The starting design was a 63-residue helical minibinder that laid its second helix against YdeE, a predicted transcriptional regulator from Gracilibacillus with an AraC-type DNA-binding domain. The sequence used may cover just one domain of the protein.

Target: MKKVKKDGFTAVGLIVKQDWEGLIREMPVKWDIFKNHVTEIENRKTNVMMDISLKQQHGIYTQFICAETDDHASVPNGMQMQKIPTHHYLHHLHHGSLVGIAETFGEMYQYGKDNGIELENMKIDIGYTIQGNETHHDLYIKITD

Starting design: MTLAEAVRPIPDEELLGWLAKLLKYIPDEEIRADVAEFIAQGEVSPERREEFIRRLDEIERRR

Structure prediction before any mutation:
């Protein structure tokens, strides 16, 4: 696990704003929609997709299912563009499936506690593929500025 | 709606895949651990499914 500065970037995708029970209902549906339409984003910078936890406040989660783009992104109907600022993060490369990601995030938060690193709720999960055959994810947890 | 209620309409053959996709979004550590253990055991039977649902209900009532 390593502290890194990640430069700001632009992404295009779908927002889901729900309590956690709402995420259970909505996230599988929205991922399916996004995967079926991600190729309509013509200026994607990578061939992998992301799930960004933008905000968690009063039990409401704002998730952003997205792909990184340049600043000139064509925004397909029903999608939106977000600009993610430059921040410092705790970074870890997760080897394995989706089942292990929550445990890995838990280990990252514990690492922060053990090393005096104050971690926030904003998280970035990079590595999703259209076919769901990914074997690793780059995980980032925002460090308090 | 509770996670136990959300699980009930999911067909047995889809349940493990559905749970795996959602596990990262579950904030409660005890519920998350129970779900992860259920996934790791593999095969779903009506008996395993009902016991899993009962455990989820129990955890959620304590909260």
């Amino acid at each position: 696990m390593k502290k890194v500065k990640k430069d700001g970037f632009t992404a295009v995708g779908l927002i889901v704003k729900q309590d956690w029970e709402g995420l259970i209902r909505e996230m599988p549906v929205k991922w399916d929609i996004f995967k079926n339409h991600v190729t309509e984003i013509e200026n994607r910078k990578t061939n992998v997709m992301m799930d960004i936890s933008l905000k968690q406040q009063h039990g409401i989660y704002t998730q952003f299912i997205c792909a990184e783009t340049d600043d000139h992104a064509s925004v397909p109907n029903g999608m939106q563009m977000q600009k993610i600022p430059t921040h410092h993060y705790l970074h870890h490369l997760h080897h394995g499936s989706l089942v292990g990601i929550a445990e890995t995030f838990g280990e990252m938060y514990q690492y922060g506690k053990d090393n005096g690193i104050e971690l926030e709720n904003m998280k970035i999960d990079i590595g999703y593929t259209i076919q769901g055959n990914e074997t690793h994810h780059d995980l980032y947890i925002k460090i308090t500025d | 709606m509770t996670l136990a209620e959300a699980v009930r309409p999911i067909p047995d053959e889809e349940l493990l895949g559905w749970l795996a996709k959602l596990l990262k979004y579950i904030p409660d550590e005890e519920i998350r651990a129970d779900v992860a253990e259920f996934i790791a055991q593999g095969e779903v039977s009506p008996e395993r499914r009902e016991e899993f649902i009962r455990r989820l209900d129990e955890i959620e009532r304590r909260r």

On that helix, Lys24 formed salt bridges with target Asp51 and Asp125, while Tyr25 hydrogen-bonded to target Trp31 and Asp51. The binder's Leu3, Trp18 and Leu22 gathered around target Ile24, and its Leu23 and Ile39 rested on target Val99. All structures and binding outcomes here were computed from models, not measured. A script chose each candidate's substitutions and applied them to the parent, the best design up to that point.

## Candidate 1

With Lys21Ile and Tyr25Asn, the binder was predicted to bind far less avidly. It had no reliable pose. Asparagine was probably too short to replace the tyrosine ring against target Leu23 and Met27, though Ile21 may also have contributed.

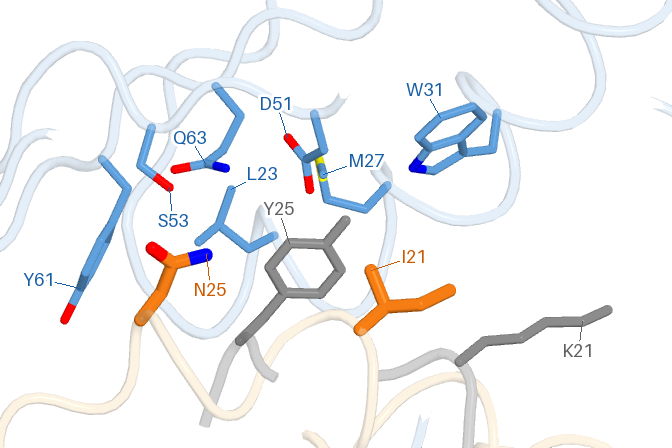
Tyr25Asn and Lys21Ile, with old side chains in gray, new ones in orange, and target residues including Met27, Trp31 and Asp51 in blue. The close-ups each come from a single predicted structure, whose polar contacts are dashed; the text counts only contacts that most of the models share.

## Candidate 2

With Leu3Ala, Leu22Ser and Ile39Trp in place, the modelled binder fell far short of the parent. No dependable placement emerged. Shrinking both leucines plausibly uncovered target Ile24, and tryptophan may have crowded target Val99.

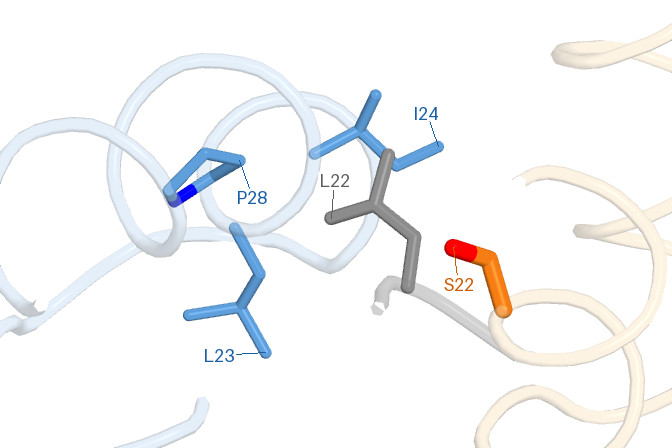
Leu22Ser, overlaid on the parent's pose, near target Leu23, Ile24 and Pro28.

## Candidate 3

The Met1Arg, Leu3Arg and Tyr25Met variant looked like a far worse binder in the predictions. Its position was uncertain, but methionine cannot supply tyrosine's hydrogen bonds, and the arginines may have been repelled by target Arg25.

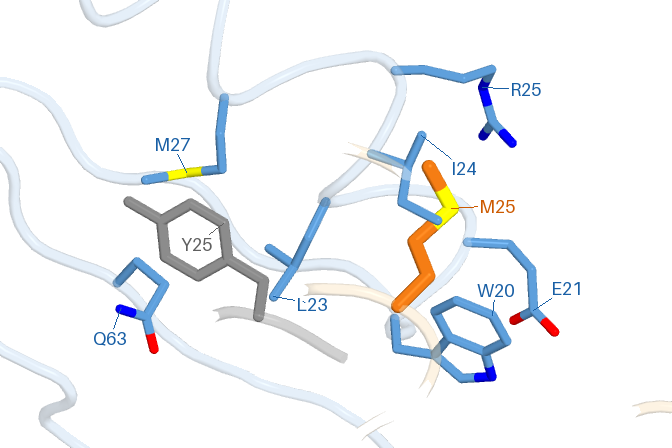
Tyr25Met, overlaid on the parent's pose, near target Leu23, Met27 and Gln63.

## Candidate 4

With Glu14Arg, Lys21Tyr and Tyr25Phe, the binder was expected to bind more avidly, and it became the parent. Lys21 had only grazed target Leu98. Tyr21 settled among target Met27, Trp31 and Tyr128 and took over Tyr25's hydrogen bonds to target Trp31 and Asp51. Phe25 kept a ring against target Leu23 and Met27, and the previously idle position 14 gained a salt bridge to target Asp32. Any of the three could have contributed.

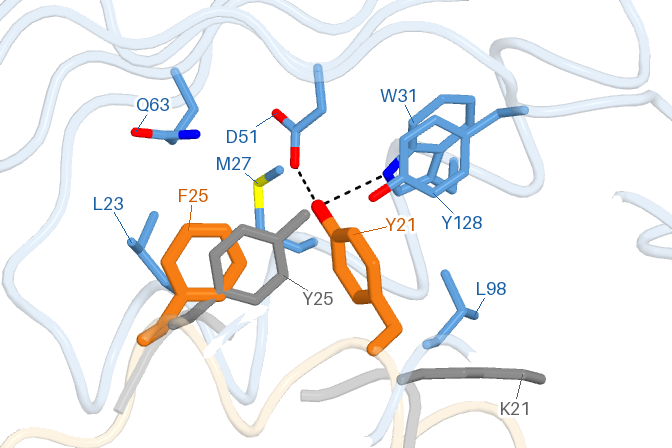
Tyr25Phe and Lys21Tyr with target Met27, Trp31, Asp51 and Tyr128.

## Candidate 5

With Ala6Gln, Arg14His and Leu23Lys in place, the binder was predicted to underperform the parent badly. His14 lost the bridge to target Asp32, and Gln6 lost touch with target Arg25. Lys23 paired with target Glu103, apparently without making up the difference.

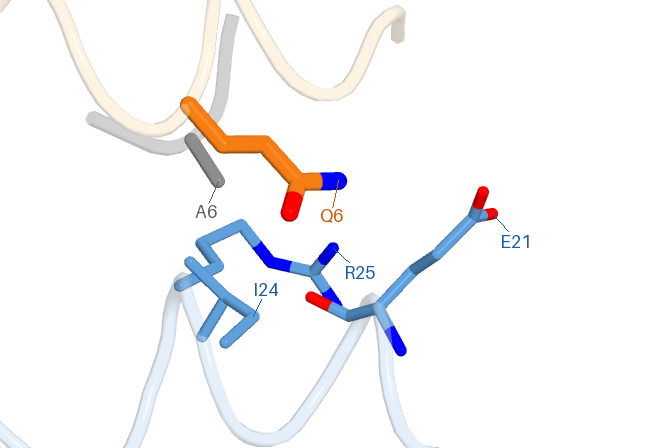
Ala6Gln beside target Glu21, Ile24 and Arg25.

## Candidate 6

The Trp18Gln, Phe25Asp and Glu60Leu variant came out as a far worse predicted binder. It could not be placed reliably. Removing a negative charge near target Glu21 was probably little compensation for taking rings away from target Trp31 and Met27 and putting aspartate in a largely nonpolar site.

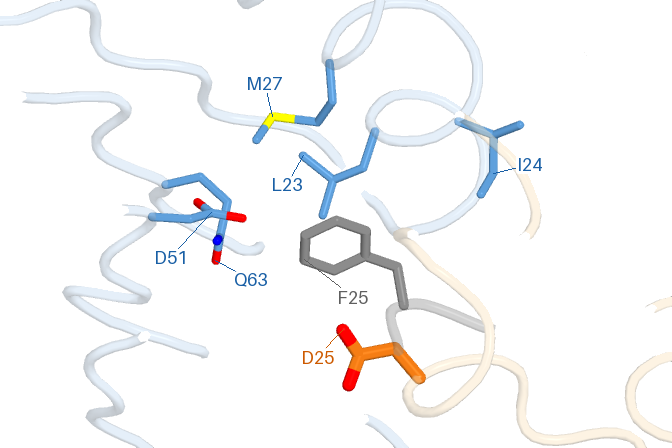
Phe25Asp, overlaid on the parent's pose, near target Leu23, Met27 and Asp51.

## Candidate 7

With Arg14Glu, Tyr21Lys and Lys24Glu, computed binding was far weaker. Lys21 inherited Lys24's bridges to target Asp51 and Asp125, and Glu24 found target Lys123. This reshuffling seemingly could not replace the tyrosine's packing and the lost pairing with target Asp32.

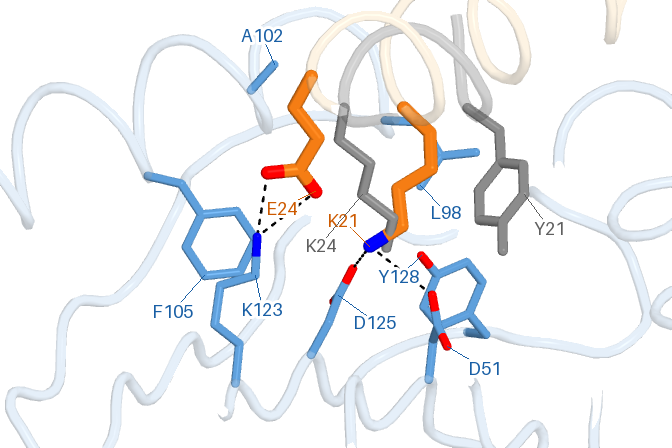
Tyr21Lys and Lys24Glu with target Asp51, Lys123 and Asp125.

## Candidate 8

Carrying Ala6Leu, Arg14Met and Gly17Ala, the modelled binder trailed the parent by a wide margin. Leu6 added contact with target Glu21, while Ala17 held on to nothing. Uncharged Met14 gave up the bridge to target Asp32, a likely cost, and binder Met1 left target Arg25.

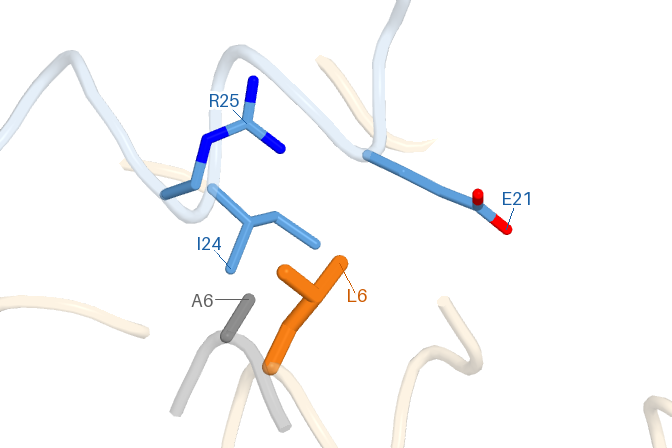
Ala6Leu beside target Glu21, Ile24 and Arg25.

## Candidate 9

The Leu3Met, Leu23Ala and Phe25Met variant looked far worse than the parent in the calculations. No convincing pose was found. All three replacements were nonpolar, which suggests that size and shape mattered as well as greasiness.

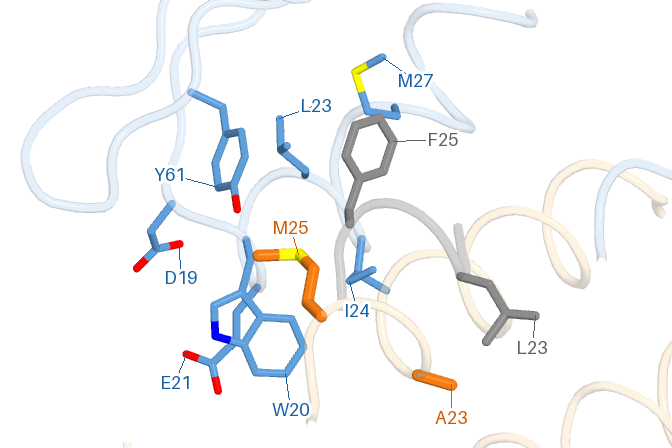
Phe25Met and Leu23Ala, overlaid on the parent's pose, with target Trp20, Met27 and Tyr61.

## Candidate 10

With Ala6Trp, Gly17Tyr and Leu23Lys, the binder was predicted to bind more avidly, and all three were carried forward. Where glycine had hardly reached target Leu98, Tyr17 lay across target Leu98, Gly132 and Glu134, hydrogen-bonding to the last. Trp6 covered target Ile24 and Pro28.

Lys23 traded packing on target Val99 for a hydrogen bond to its backbone and a salt bridge with target Glu103. The same lysine had appeared in candidate 5, a reminder that a group's outcome says little about each member.

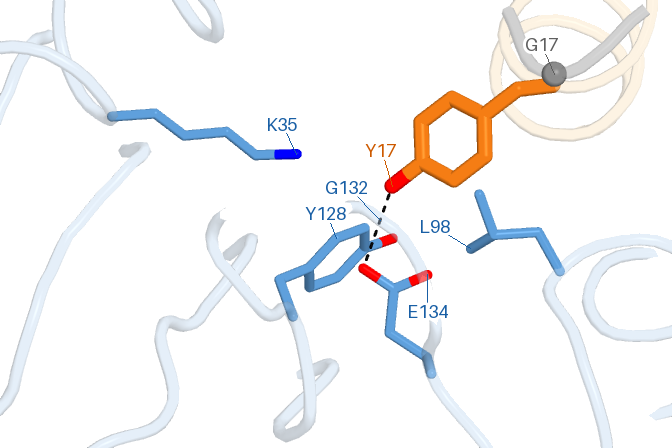
Gly17Tyr with target Leu98, Gly132 and Glu134.

## Candidate 11

With Pro9Asn, Tyr17Phe and Tyr21Trp in place, the binder was expected to underperform the parent severely. Position 9 stayed off the target. Phe17 kept only target Leu98, and Trp21 lost the hydrogen bond to target Trp31, hinting that the tyrosine hydroxyls mattered along with the rings.

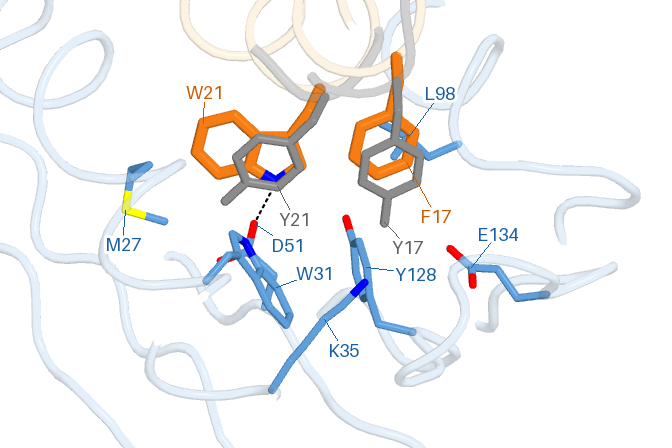
Tyr21Trp and Tyr17Phe with target Trp31, Asp51, Leu98 and Glu134.

## Candidate 12

The Tyr17Arg and Tyr21Phe variant looked like a worse binder when modelled. Arg17 abandoned the patch around target Leu98 and merely replaced binder Arg14 as the partner of target Asp32. Phe21 still packed but could not hydrogen-bond to target Trp31 or Asp51.

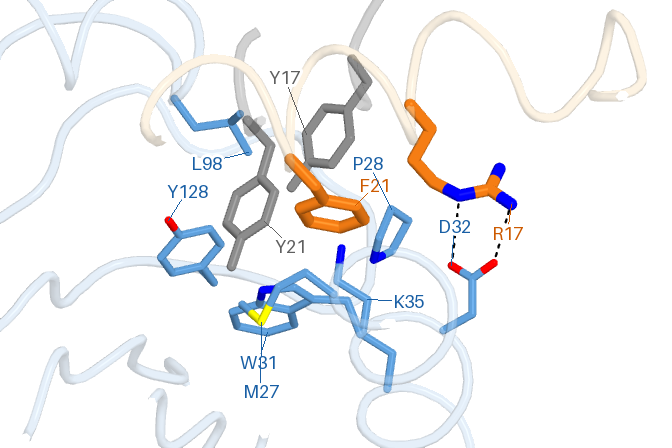
Tyr21Phe and Tyr17Arg with target Trp31, Asp32 and Leu98.

## Candidate 13

With Leu3His, Lys24Arg and Ile39Leu, the binder was predicted to bind far less avidly. Without a trustworthy pose, the cause stayed unclear. Arginine kept the charge but may have fitted poorly by target Asp51 and Asp125, and histidine may have been too polar for target Ile24.

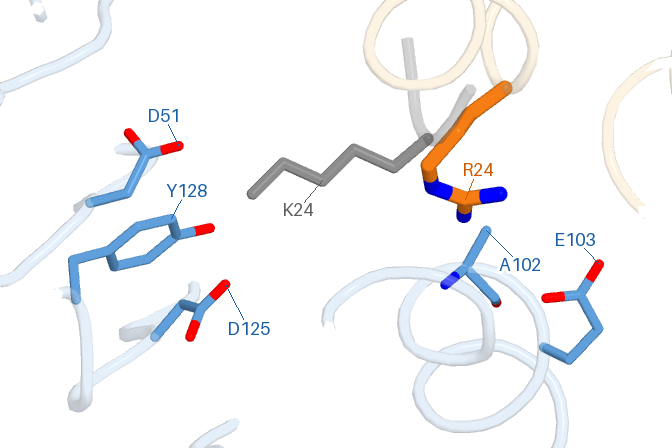
Lys24Arg, overlaid on the parent's pose, near target Asp51, Asp125 and Tyr128.

## Candidate 14

With Arg14Glu and Tyr21Arg in place, the modelled binder fell far behind the parent. Glu14 could not pair with target Asp32. Arg21 kept some packing, but lost tyrosine's hydrogen bonds and brought a positive charge close to target Lys35.

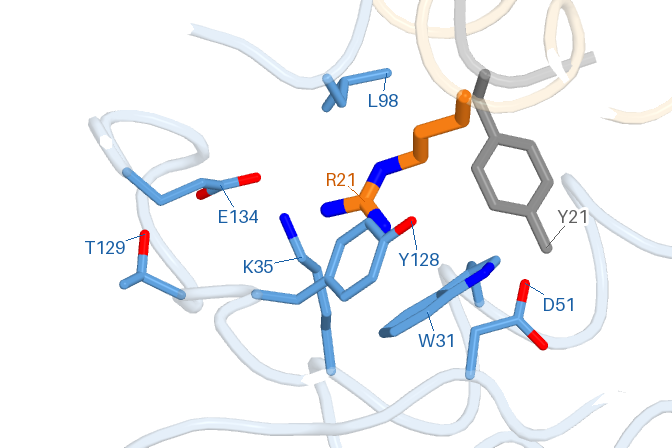
Tyr21Arg with target Trp31, Lys35 and Asp51.

## Candidate 15

The Pro9Glu and Asp57Glu variant looked like a better binder in the predictions and became the parent. Neither position touched the target steadily before or after, so direct contacts don't explain the gain. Replacing proline may have shifted the first helix. Elsewhere, binder Met1 reached target Ile24, Phe25 met target Trp20, and Glu60 no longer sat near target Glu21.

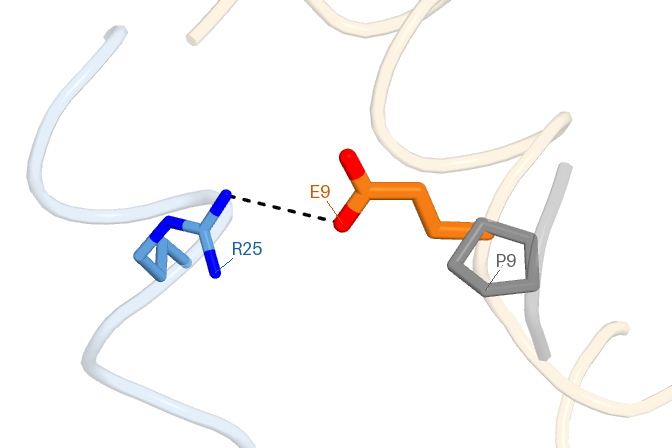
Pro9Glu shown with target Arg25.

## Candidate 16

With Tyr17His and Trp18Arg, the binder was expected to bind less avidly. His17 kept target Leu98 but lost target Gly132 and Glu134. Arg18 gave up target Trp31 and took over Arg14's bridge to target Asp32, apparently sacrificing packing for no extra charge pairing.

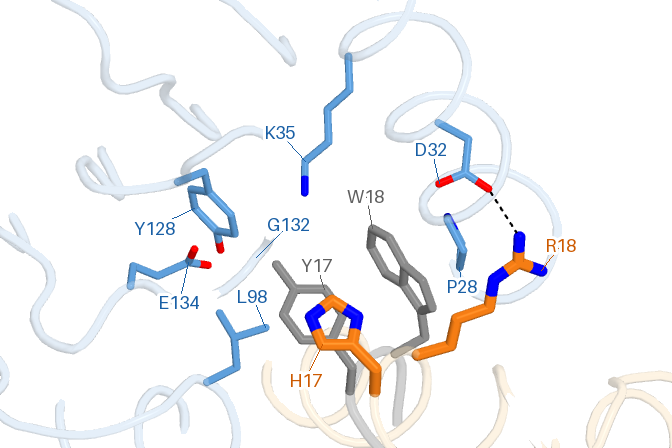
Tyr17His and Trp18Arg with target Pro28, Asp32, Leu98 and Glu134.

## Candidate 17

With Arg14Glu and Tyr21Arg tried on the newer parent, the binder was predicted to underperform it. Again the bridge to target Asp32 vanished and Arg21 sat near target Lys35. Binder Tyr17 also lost its hydrogen bond to target Glu134.

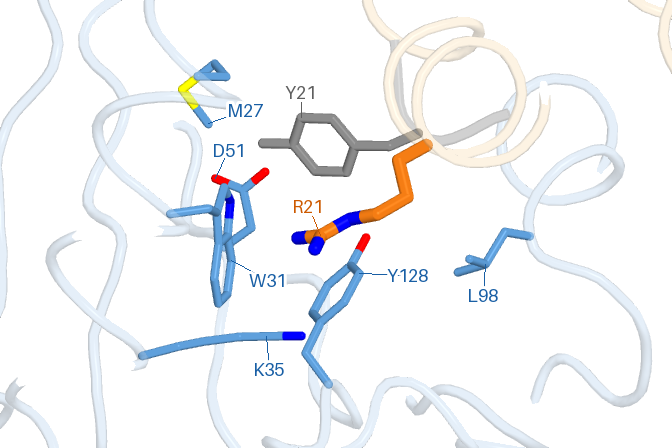
Tyr21Arg with target Met27, Trp31, Lys35 and Tyr128.

## Candidate 18

The Met1His, Leu22Thr and Phe25Tyr variant looked like a far worse binder by computation. Tyr25 gained a hydrogen bond to target Asp51, but His1 only brushed the surface, Thr22 lost target Pro28, and binder Leu3 left target Ile24. The thinner packing may have outweighed the new bond.

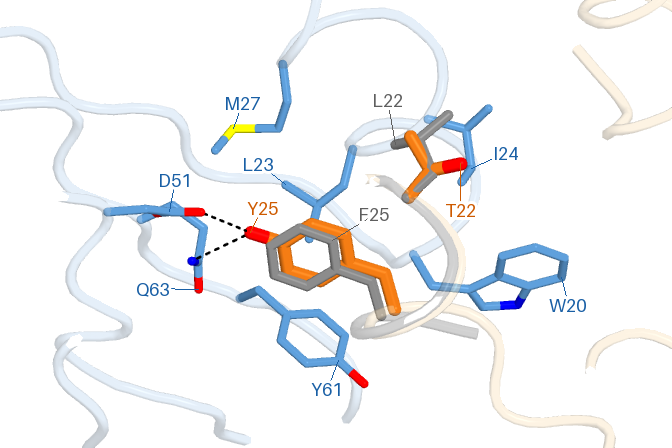
Phe25Tyr and Leu22Thr with target Leu23, Ile24, Met27 and Asp51.

## What the predictions favor

The best design was candidate 15, predicted to bind far better than the start. It carried Ala6Trp, Pro9Glu, Glu14Arg, Gly17Tyr, Lys21Tyr, Leu23Lys, Tyr25Phe and Asp57Glu.

Final design: MTLAEWVREIPDERLLYWLAYLKKFIPDEEIRADVAEFIAQGEVSPERREEFIRRLEEIERRR

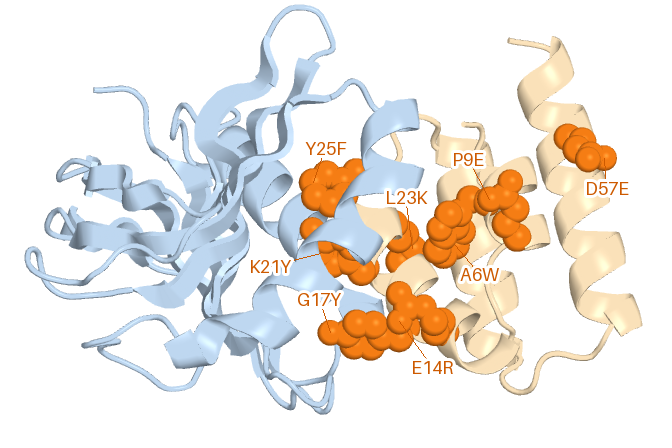
The final complex, with the target in pale blue, the binder in pale orange, and side chains that differ from the start as orange spheres.

No substitution was tested alone, so the preferences at each position are inferences. The predictions favor a second helix with an aromatic face. Tyr21 offers both a ring and a hydroxyl to target Trp31 and Asp51, and Tyr17 does likewise for target Leu98 and Glu134. Trp18 covers target Pro28 and Trp31, and Phe25 sits against target Trp20 and Leu23.

Around that face, they favor positive charges matched to particular acids: Arg14 for target Asp32, Lys23 for target Glu103, and Lys24 for target Asp51 and Asp125. They also favor nonpolar cover for target Ile24, supplied by the binder's Met1, Leu3, Trp6 and Leu22.

The changes to avoid are those that appeared only in poorer predicted binders: replacing Arg14, Tyr17, Tyr21 or Lys24, even with similar residues, removing the ring at position 25, or putting small or polar side chains at positions 3 and 22.